Editing an antibody Fv against sporulation protein YqfC

The target is sporulation protein YqfC from Caldicellulosiruptor: MKKSKTLKEVIQASQVPREIITNEPRITLIGEDEVVVENHKGLILYEEGLVKINTVRHPLYIKGSGLLIKKMDEEVMVISGRIRSIEYISLNEEKEK

The starting Fv, numbered sequentially along each chain: VH: EVKLEESGGGLVQPGGSMKLSCAASGFTFSKYSMNWVRQSPEKGLEWVAEIRVYPNFEAIYYAESVKERFTILRDDSKSSVYLQMNSLRAEDTGIYYCSRTKRKGKFIPLAYFDVWGAGTTVTVSS VL: DIQMTQSPTSLSASVGETVTITCRTSENIFNSLTWYQQKQGKSPQVLVYNTNKLEDGVPSRFSGSGSGTQYSLKINSLQPEDFGTYYCQHSLQARRTFGGGTKLEIK

Here is the predicted structure of the unmutated complex.
Amino acid sequence: MKKSKTLKEVIQASQVPREIITNEPRITLIGEDEVVVENHKGLILYEEGLVKINTVRHPLYIKGSGLLIKKMDEEVMVISGRIRSIEYISLNEEKEK
Amino acid sequence: EVKLEESGGGLVQPGGSMKLSCAASGFTFSKYSMNWVRQSPEKGLEWVAEIRVYPNFEAIYYAESVKERFTILRDDSKSSVYLQMNSLRAEDTGIYYCSRTKRKGKFIPLAYFDVWGAGTTVTVSS
Amino acid sequence: DIQMTQSPTSLSASVGETVTITCRTSENIFNSLTWYQQKQGKSPQVLVYNTNKLEDGVPSRFSGSGSGTQYSLKINSLQPEDFGTYYCQHSLQARRTFGGGTKLEIK
């Protein structure tokens, strides 16, 4: 369902908050040292240099140093530390079902 | 009945090598993450290594104290997990347990050890 | 690594008493805590997972509680078969750690 329009343009035209429409994770980088992840599907891996978070899309990779999960509940995960990158890694599909 | 049986322990000199084996039965081995956990009087229980199974991939983790000296291996066709131990030190002495990971958490990968073998003893001594 | 500090290191109690064992962690583990019991000469067995969930077949006199960095295992109406060593373990990170153990002796 990809249109040539940006996701921002579609959401603004509908006047509905993005999280309601897409059920997508919302990722907020605050400065260089805190990431807030909303609408996550759980923690996959937690290490000082890497936090992997499940989403409705691809797994989210937060890379850096001194990474610490400050908060985690069903809806929100807050990671602090020195943030180097935030990436979706290409989907690793199972070979068969 | 779910069972794990370790073997391969014994006496070894410092700097030597040893390979432990763990035979599994009573469950679909390929679907479970497997571990080695050791125990000594001075340190108590110490997790050593895991081959972790996810739907799309496997990952291997080591305790810092054994990293680059120990290698965990699995052979799903033999329902077995192994621990190759090299450059052994006196502090590696202990009872080595094979254990199976069970997961029950929704958002947090709660990975506790629901099945343990009886253990095999490794003694590293001059 | 997340440090796990158990207390007391040992304790003695009489049958019928209630005892509490504690486990402190060096950082929030978000309730990813498991309690094991190890009887003399045996391998460990799980009692409680996810802080307060009893493993199947574990008597209801065992209960777990806690959050954040502080966790407890409570044994009500202590029985002779409860003697042994108790360990806490976190599973928040791939590199798990255990507490140092609490030896429970029955008078």
């Amino acid at each position: 369902m990809k249109k040539s329009k940006t996701l921002k343009e579609v959401i603004q035209a509908s006047q509905v908050p993005r999280e309601i429409i897409t059920n997508e994770p919302r990722i907020t980088l605050i400065g260089e040292d805190e990431v807030v992840v909303e609408n996550h599907k759980g923690l996959i891996l937690y290490e000082e240099g890497l936090v992997k978070i499940n989403t409705v899309r691809h797994p989210l990779y937060i890379k850096g140093s001194g990474l610490l999960i400050k908060k985690m509940d069903e809806e929100v995960m807050v990671i602090s530390g020195r943030i180097r990158s935030i990436e979706y890694i290409s989907l690793n599909e199972e070979k068969e079902k | 009945e779910v069972k794990l049986e370790e073997s391969g322990g014994g006496l070894v000199q410092p700097g030597g090598s040893m390979k432990l084996s763990c035979a599994a039965s009573g469950f679909t081995f390929s679907k479970y993450s497997m571990n080695w956990v050791r125990q000594s009087p001075e340190k108590g229980l110490e997790w050593v290594a895991e081959i972790r199974v996810y739907p799309n991939f496997e990952a291997i983790y080591y305790a810092e104290s054994v990293k680059e000296r120990f290698t965990i291996l699995r052979d799903d066709s033999k329902s077995s997990v192994y621990l190759q131990m090299n450059s052994l030190r006196a502090e590696d002495t202990g009872i080595y347990y094979c254990s199976r990971t069970k997961r029950k958490g929704k958002f947090i990968p709660l990975a506790y050890f629901d099945v343990w073998g009886a253990g095999t003893t490794v003694t590293v001594s001059s | 690594d997340i440090q796990m500090t158990q207390s007391p290191t040992s304790l003695s109690a009489s049958v019928g008493e209630t005892v509490t064992i504690t486990c402190r962690t060096s950082e929030n583990i978000f309730n990813s805590l498991t309690w094991y019991q190890q009887k003399q000469g045996k391998s460990p067995q799980v009692l409680v997972y996810n802080t307060n969930k009893l493993e199947d077949g574990v008597p209801s006199r065992f209960s777990g509680s806690g959050s954040g960095t502080q966790y407890s295992l409570k044994i009500n109406s202590l029985q002779p078969e409860d003697f042994g060593t108790y360990y806490c373990q976190h599973s928040l990170q791939a590199r798990r750690t255990f507490g140092g153990g609490t030896k429970l002796e029955i008078k």

Every structure and binding outcome here is a computed prediction, not a measurement.

(1) Changing light-chain phenylalanine 30 to methionine is predicted to cost much of the affinity. In CDR-L1, Phe30 lies against a strand of the target, touching Ile69, Lys70, Lys71 and Met72. With methionine, the antibody cannot be placed reliably on the target. Both side chains are hydrophobic, so the site seems to need something more, perhaps the broad, rigid face of a ring. The starting sequence remains the working design.

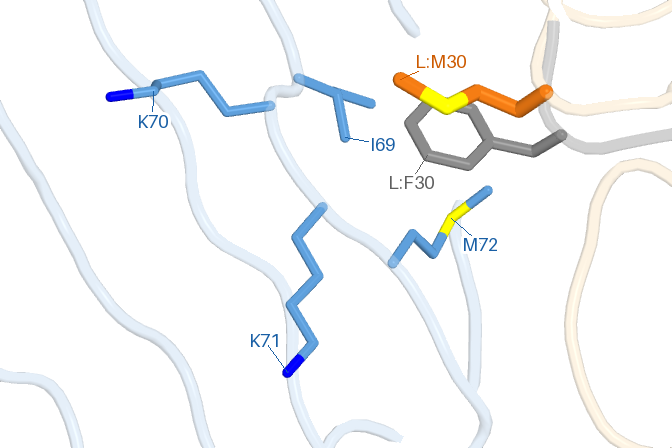
Light-chain phenylalanine 30 to methionine, with the old side chain in gray, the new one in orange, and target Ile69, Lys70, Lys71 and Met72 in blue. Only one of the repeated predictions is pictured each time, with dashes for its possible hydrogen bonds; some don't hold up in repeat predictions, and the text doesn't count them.

(2) Light-chain glutamine 93 to lysine, modelled against the target, shows essentially no change in affinity. Either residue at this CDR-L3 position rests on target Tyr46, which suggests that the contact relies on their shared methylene groups more than on their polar tips. The edit is not kept.

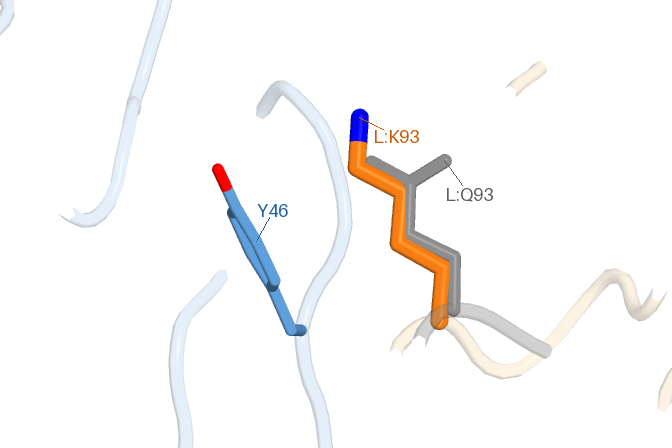
Light-chain glutamine 93 to lysine, beside target Tyr46.

(3) With heavy-chain tyrosine 54 to phenylalanine and light-chain leucine 92 to phenylalanine, predicted affinity sinks far below that of the working design. Heavy-chain Tyr54, in CDR-H2, touches target Ile44, and light-chain Leu92, in CDR-L3, touches target Tyr46. The mutant has no dependable bound structure. One edit removes a hydroxyl and the other adds bulk that could crowd the interface, but this pair cannot separate their effects. Both are discarded.

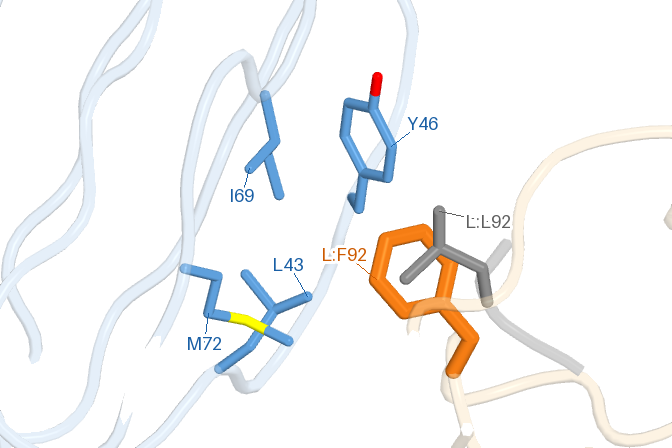
Light-chain leucine 92 to phenylalanine, with target Leu43, Tyr46, Ile69 and Met72.

(4) On changing heavy-chain leucine 110 to isoleucine, predicted binding goes up. Neither side chain keeps in contact with the target from this CDR-H3 position, and the gains appear elsewhere. Heavy-chain Phe107 meets target Gly42, light-chain Glu27 meets target Leu68, and light-chain Ala94 forms a main-chain hydrogen bond with target Tyr46. Moving the side chain's branch closer to the backbone may adjust the loop and reseat both chains. This mutant becomes the working design.

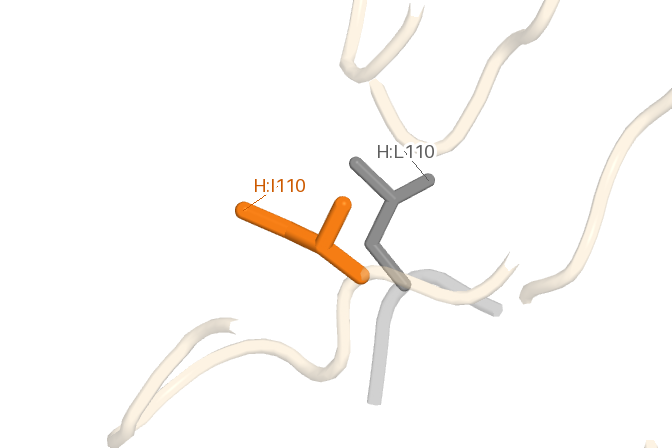
Heavy-chain leucine 110 to isoleucine, with no target residue near enough to draw.

(5) Were the binder to take on heavy-chain tyrosine 54 to phenylalanine and heavy-chain isoleucine 108 to valine, binding would be expected to stay about the same. Tyr54, which now lies along target Glu94, Lys95 and Glu96, gives way to a phenylalanine against target Ile44. In CDR-H3, valine preserves the contact of Ile108 with target Met72. Tolerance of Phe54 here points to light-chain Phe92 as the likelier trouble in mutant 3, although the backgrounds differ. Neither edit is kept.

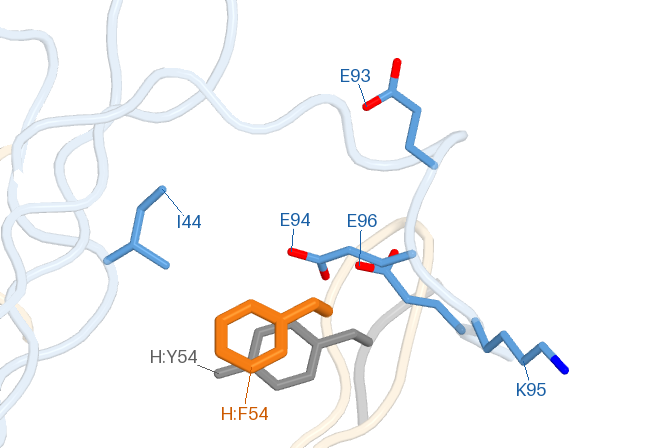
Heavy-chain tyrosine 54 to phenylalanine, with target Ile44 and Glu93 through Glu96.

(6) Heavy-chain isoleucine 108 to serine is predicted to underperform the working design by a wide margin. Serine gives up target Met72 and finds no lasting partner. Light-chain Glu27 also leaves target Leu68, and light-chain Ala94 loses its hydrogen bond to target Tyr46. A small polar side chain probably cannot cover methionine as isoleucine and valine do, and the disturbance appears to spread across the interface. Ile108 stays.

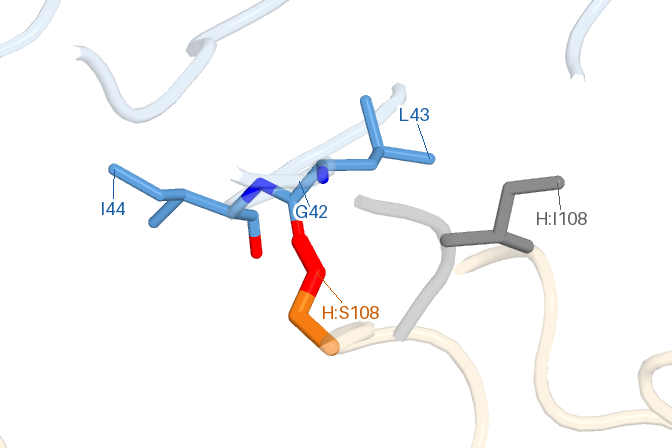
Heavy-chain isoleucine 108 to serine, with the old binder laid onto the new pose near target Gly42, Leu43 and Ile44.

(7) The mutant carrying heavy-chain tyrosine 54 to tryptophan is expected to keep roughly the affinity of the working design. The larger ring touches target Leu91 in place of Glu94 through Glu96, while the bond between light-chain Ala94 and target Tyr46 disappears. Three aromatic residues have now found different partners with similar results, suggesting an adaptable edge of the interface. The edit is set aside.

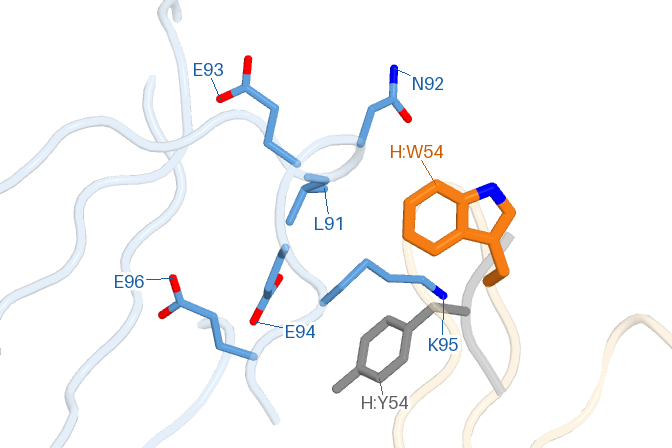
Heavy-chain tyrosine 54 to tryptophan, beside target Leu91 through Glu96.

(8) Light-chain glutamine 93 to lysine with light-chain alanine 94 to leucine gives a computed gain in affinity. Lys93 stays on target Tyr46. Leu94 retains the main-chain hydrogen bond to that tyrosine and also reaches target Leu45 and Glu47 on either side of it. Since Lys93 alone makes little difference in mutant 2, leucine is the likely source of the gain, covering strand surface that alanine is too short to reach. Both edits enter the working design.

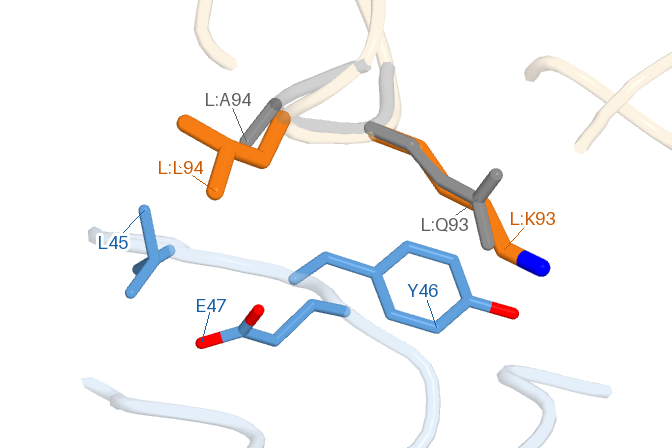
Light-chain glutamine 93 to lysine and alanine 94 to leucine, with target Leu45, Tyr46 and Glu47.

(9) With light-chain lysine 93 to tryptophan, modelled affinity falls far below that of the working design. Lysine lies on target Tyr46, whereas the tryptophan mutant settles into no trustworthy pose. Two aromatic rings can pair well, but this position may lack room for a rigid indole. Lys93 is retained.

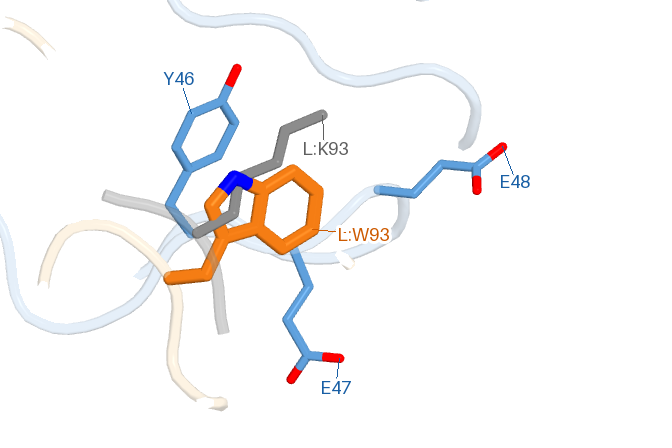
Light-chain lysine 93 to tryptophan, with target Tyr46, Glu47 and Glu48.

(10) On changing heavy-chain tyrosine 54 to leucine and heavy-chain proline 109 to tyrosine, predicted binding goes down. Position 54 only grazes the target, at Leu45 before and Ile44 after. In CDR-H3, Pro109 sits against target Leu43, which tyrosine merely brushes. Heavy-chain Arg52 gains a hydrogen bond to the backbone of target Ile44, but heavy-chain Phe107 leaves target Lys41 and Gly42, and light-chain Glu27 loses its hydrogen bond to target Tyr46. Proline may brace the loop, although its role is not isolated. Both edits are dropped.

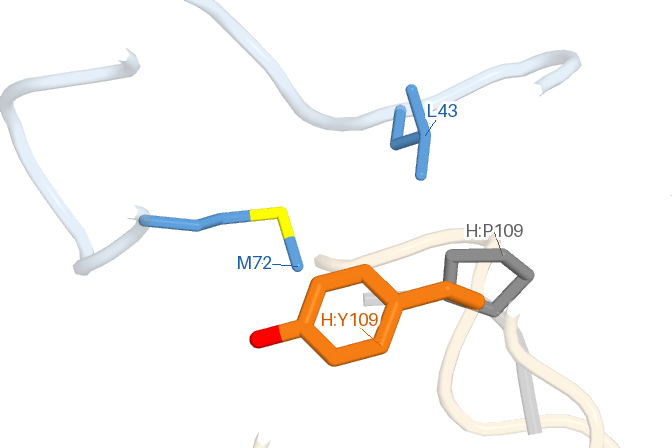
Heavy-chain proline 109 to tyrosine, with target Leu43 and Met72.

(11) Were the binder to adopt heavy-chain phenylalanine 107 to lysine and light-chain lysine 93 to serine, the predicted result would be little change in binding. Like Phe107, Lys107 in CDR-H3 touches target His40, Lys41, Gly42 and Glu74 and pairs its backbone with target Leu43. It adds hydrogen bonds to the backbones of His40 and Glu74, but brings a positive charge near Lys41, which may cancel the benefit. Light-chain Ser93 still touches target Tyr46. The working design is unchanged.

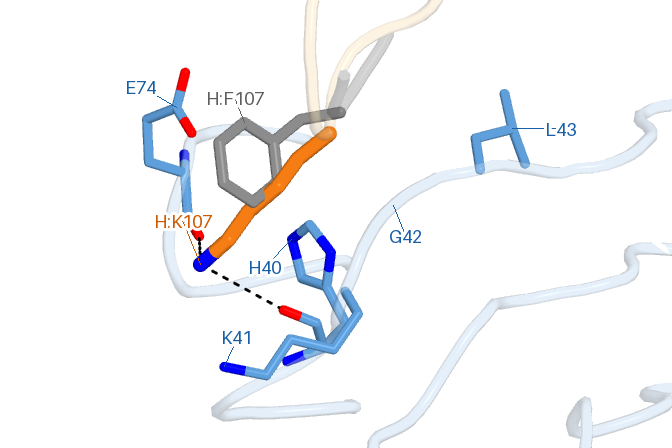
Heavy-chain phenylalanine 107 to lysine, with target His40 through Leu43 and Glu74.

(12) Light-chain leucine 92 to glutamate with light-chain leucine 94 to phenylalanine is computed to fall far short of the working design. The two leucines cover target Leu45, Tyr46 and Glu47 between them, and no reliable complex emerges without them. Burying a carboxylate at 92 could be costly, and a ring at 94 could disturb the backbone pairing with Tyr46. Either might explain the result, and neither is kept.

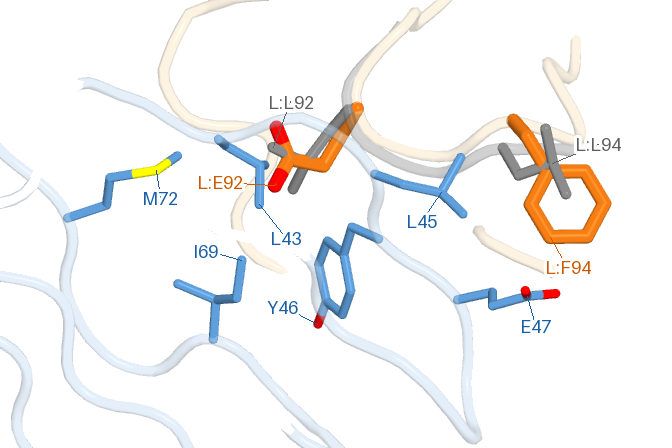
Light-chain leucine 92 to glutamate and leucine 94 to phenylalanine, laid onto the earlier pose near target Leu43, Leu45 through Glu47, Ile69 and Met72.

(13) The mutant combining heavy-chain phenylalanine 107 to asparagine and heavy-chain isoleucine 108 to valine is predicted to gain affinity. Asn107 keeps the contacts of phenylalanine and hydrogen-bonds to the backbones of target His40 and Glu74. Val108 touches target Asp73 and Glu74 as well as Met72, and the backbones of both new residues bond to Glu74. Heavy-chain Arg52 also bonds to the backbone of target Ile44. Asparagine plausibly supplies the hydrogen bonds of lysine without its repulsion, but neither edit is tested alone, so the credit belongs to the pair. Both are carried forward.

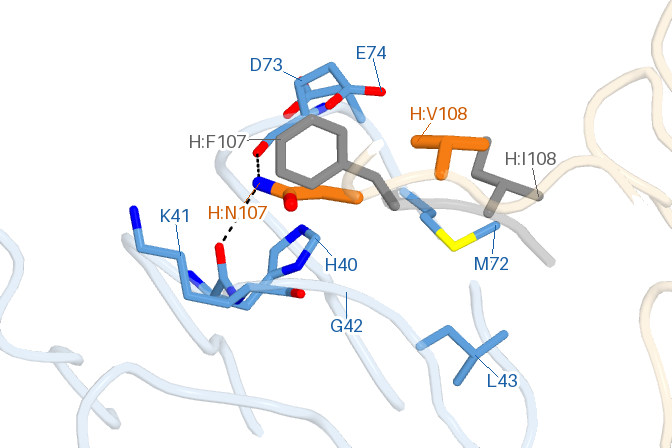
Heavy-chain phenylalanine 107 to asparagine and isoleucine 108 to valine, with target His40 through Leu43 and Met72 through Glu74.

(14) With light-chain phenylalanine 30 to aspartate and light-chain leucine 94 to phenylalanine, expected affinity drops far below that of the working design. Phe30 covers target Ile69 through Met72 and Leu94 covers target Leu45 and Glu47, but the mutant's placement is too uncertain to assign contacts. Aspartate might seem suited to target Lys70 and Lys71, yet mutant 1 suggests that this patch prefers a ring. Phe94 may contribute too, having appeared only in pairs that fare poorly. Both edits are rejected.

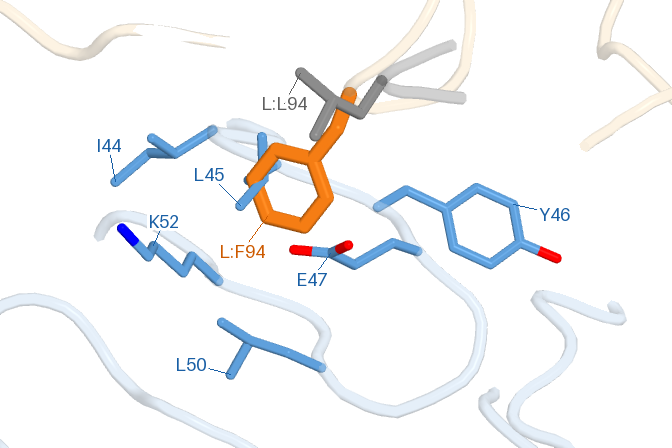
Light-chain leucine 94 to phenylalanine, laid onto the earlier pose near target Ile44 through Glu47, Leu50 and Lys52.

(15) On changing heavy-chain valine 108 to aspartate and heavy-chain proline 109 to glutamate, predicted binding goes down sharply. Asp108 loses hold of target Met72 through Glu74, and Glu109 trades the contact with target Leu43 for a place near the like-charged Glu74. Heavy-chain Asn107 comes away from target His40 and Gly42 and loses its backbone bond with Leu43. Lost nonpolar contact and charge repulsion probably combine to dislodge the loop. Neither edit is kept.

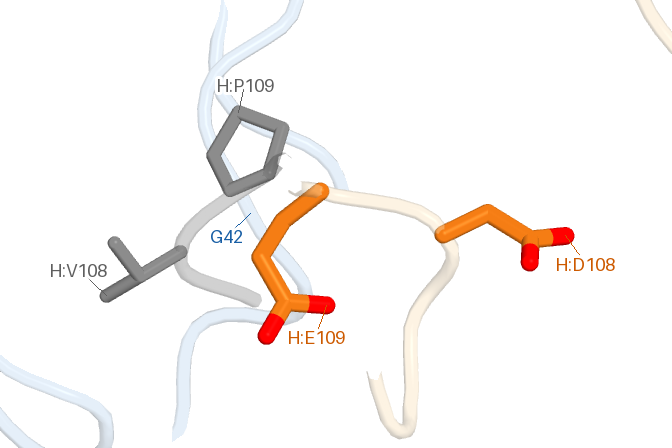
Heavy-chain valine 108 to aspartate and proline 109 to glutamate, with the old binder laid onto the new pose near target Gly42.

The best design overall is mutant 13, which differs from the start by heavy-chain Asn107, Val108 and Ile110 and light-chain Lys93 and Leu94. It is predicted to bind far better than the starting Fv, and its interface is modelled with confidence.

Its sequence: VH: EVKLEESGGGLVQPGGSMKLSCAASGFTFSKYSMNWVRQSPEKGLEWVAEIRVYPNFEAIYYAESVKERFTILRDDSKSSVYLQMNSLRAEDTGIYYCSRTKRKGKNVPIAYFDVWGAGTTVTVSS VL: DIQMTQSPTSLSASVGETVTITCRTSENIFNSLTWYQQKQGKSPQVLVYNTNKLEDGVPSRFSGSGSGTQYSLKINSLQPEDFGTYYCQHSLKLRRTFGGGTKLEIK

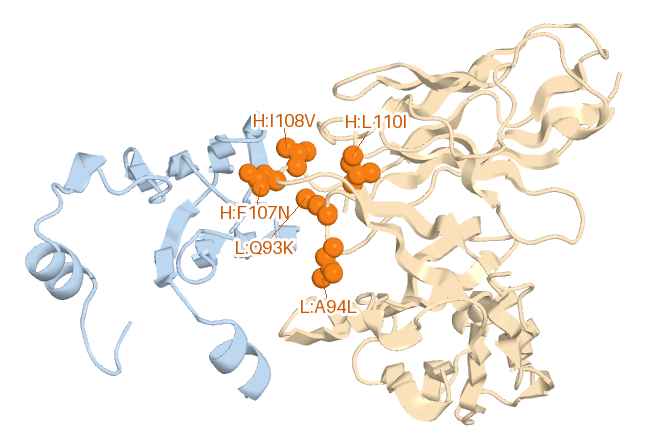
The whole final complex, with the target in pale blue, the binder in pale orange, and side chains that differ from the start as orange spheres.

The predictions favor a binder that covers the target's strands with well-fitted nonpolar side chains and hydrogen-bonds to its exposed backbone. On the light chain, that means phenylalanine at 30 against target Ile69 through Met72, and leucines at 92 and 94 around target Tyr46, with a small or flexible residue at 93. On the heavy chain, the favored combination is a neutral hydrogen-bonding residue at 107, a branched hydrophobic one at 108 against target Met72, and proline at 109 against target Leu43. Isoleucine at 110 appears to help indirectly, while position 54 accepts several aromatic rings.

The predictions disfavor replacing the ring at light-chain 30, or placing tryptophan at light-chain 93 or serine at heavy-chain 108. On the weaker evidence of paired edits, they also argue against aromatic bulk at light-chain 92 and 94 or heavy-chain 109, and against acidic residues at the nonpolar contacts, including those near target Glu74.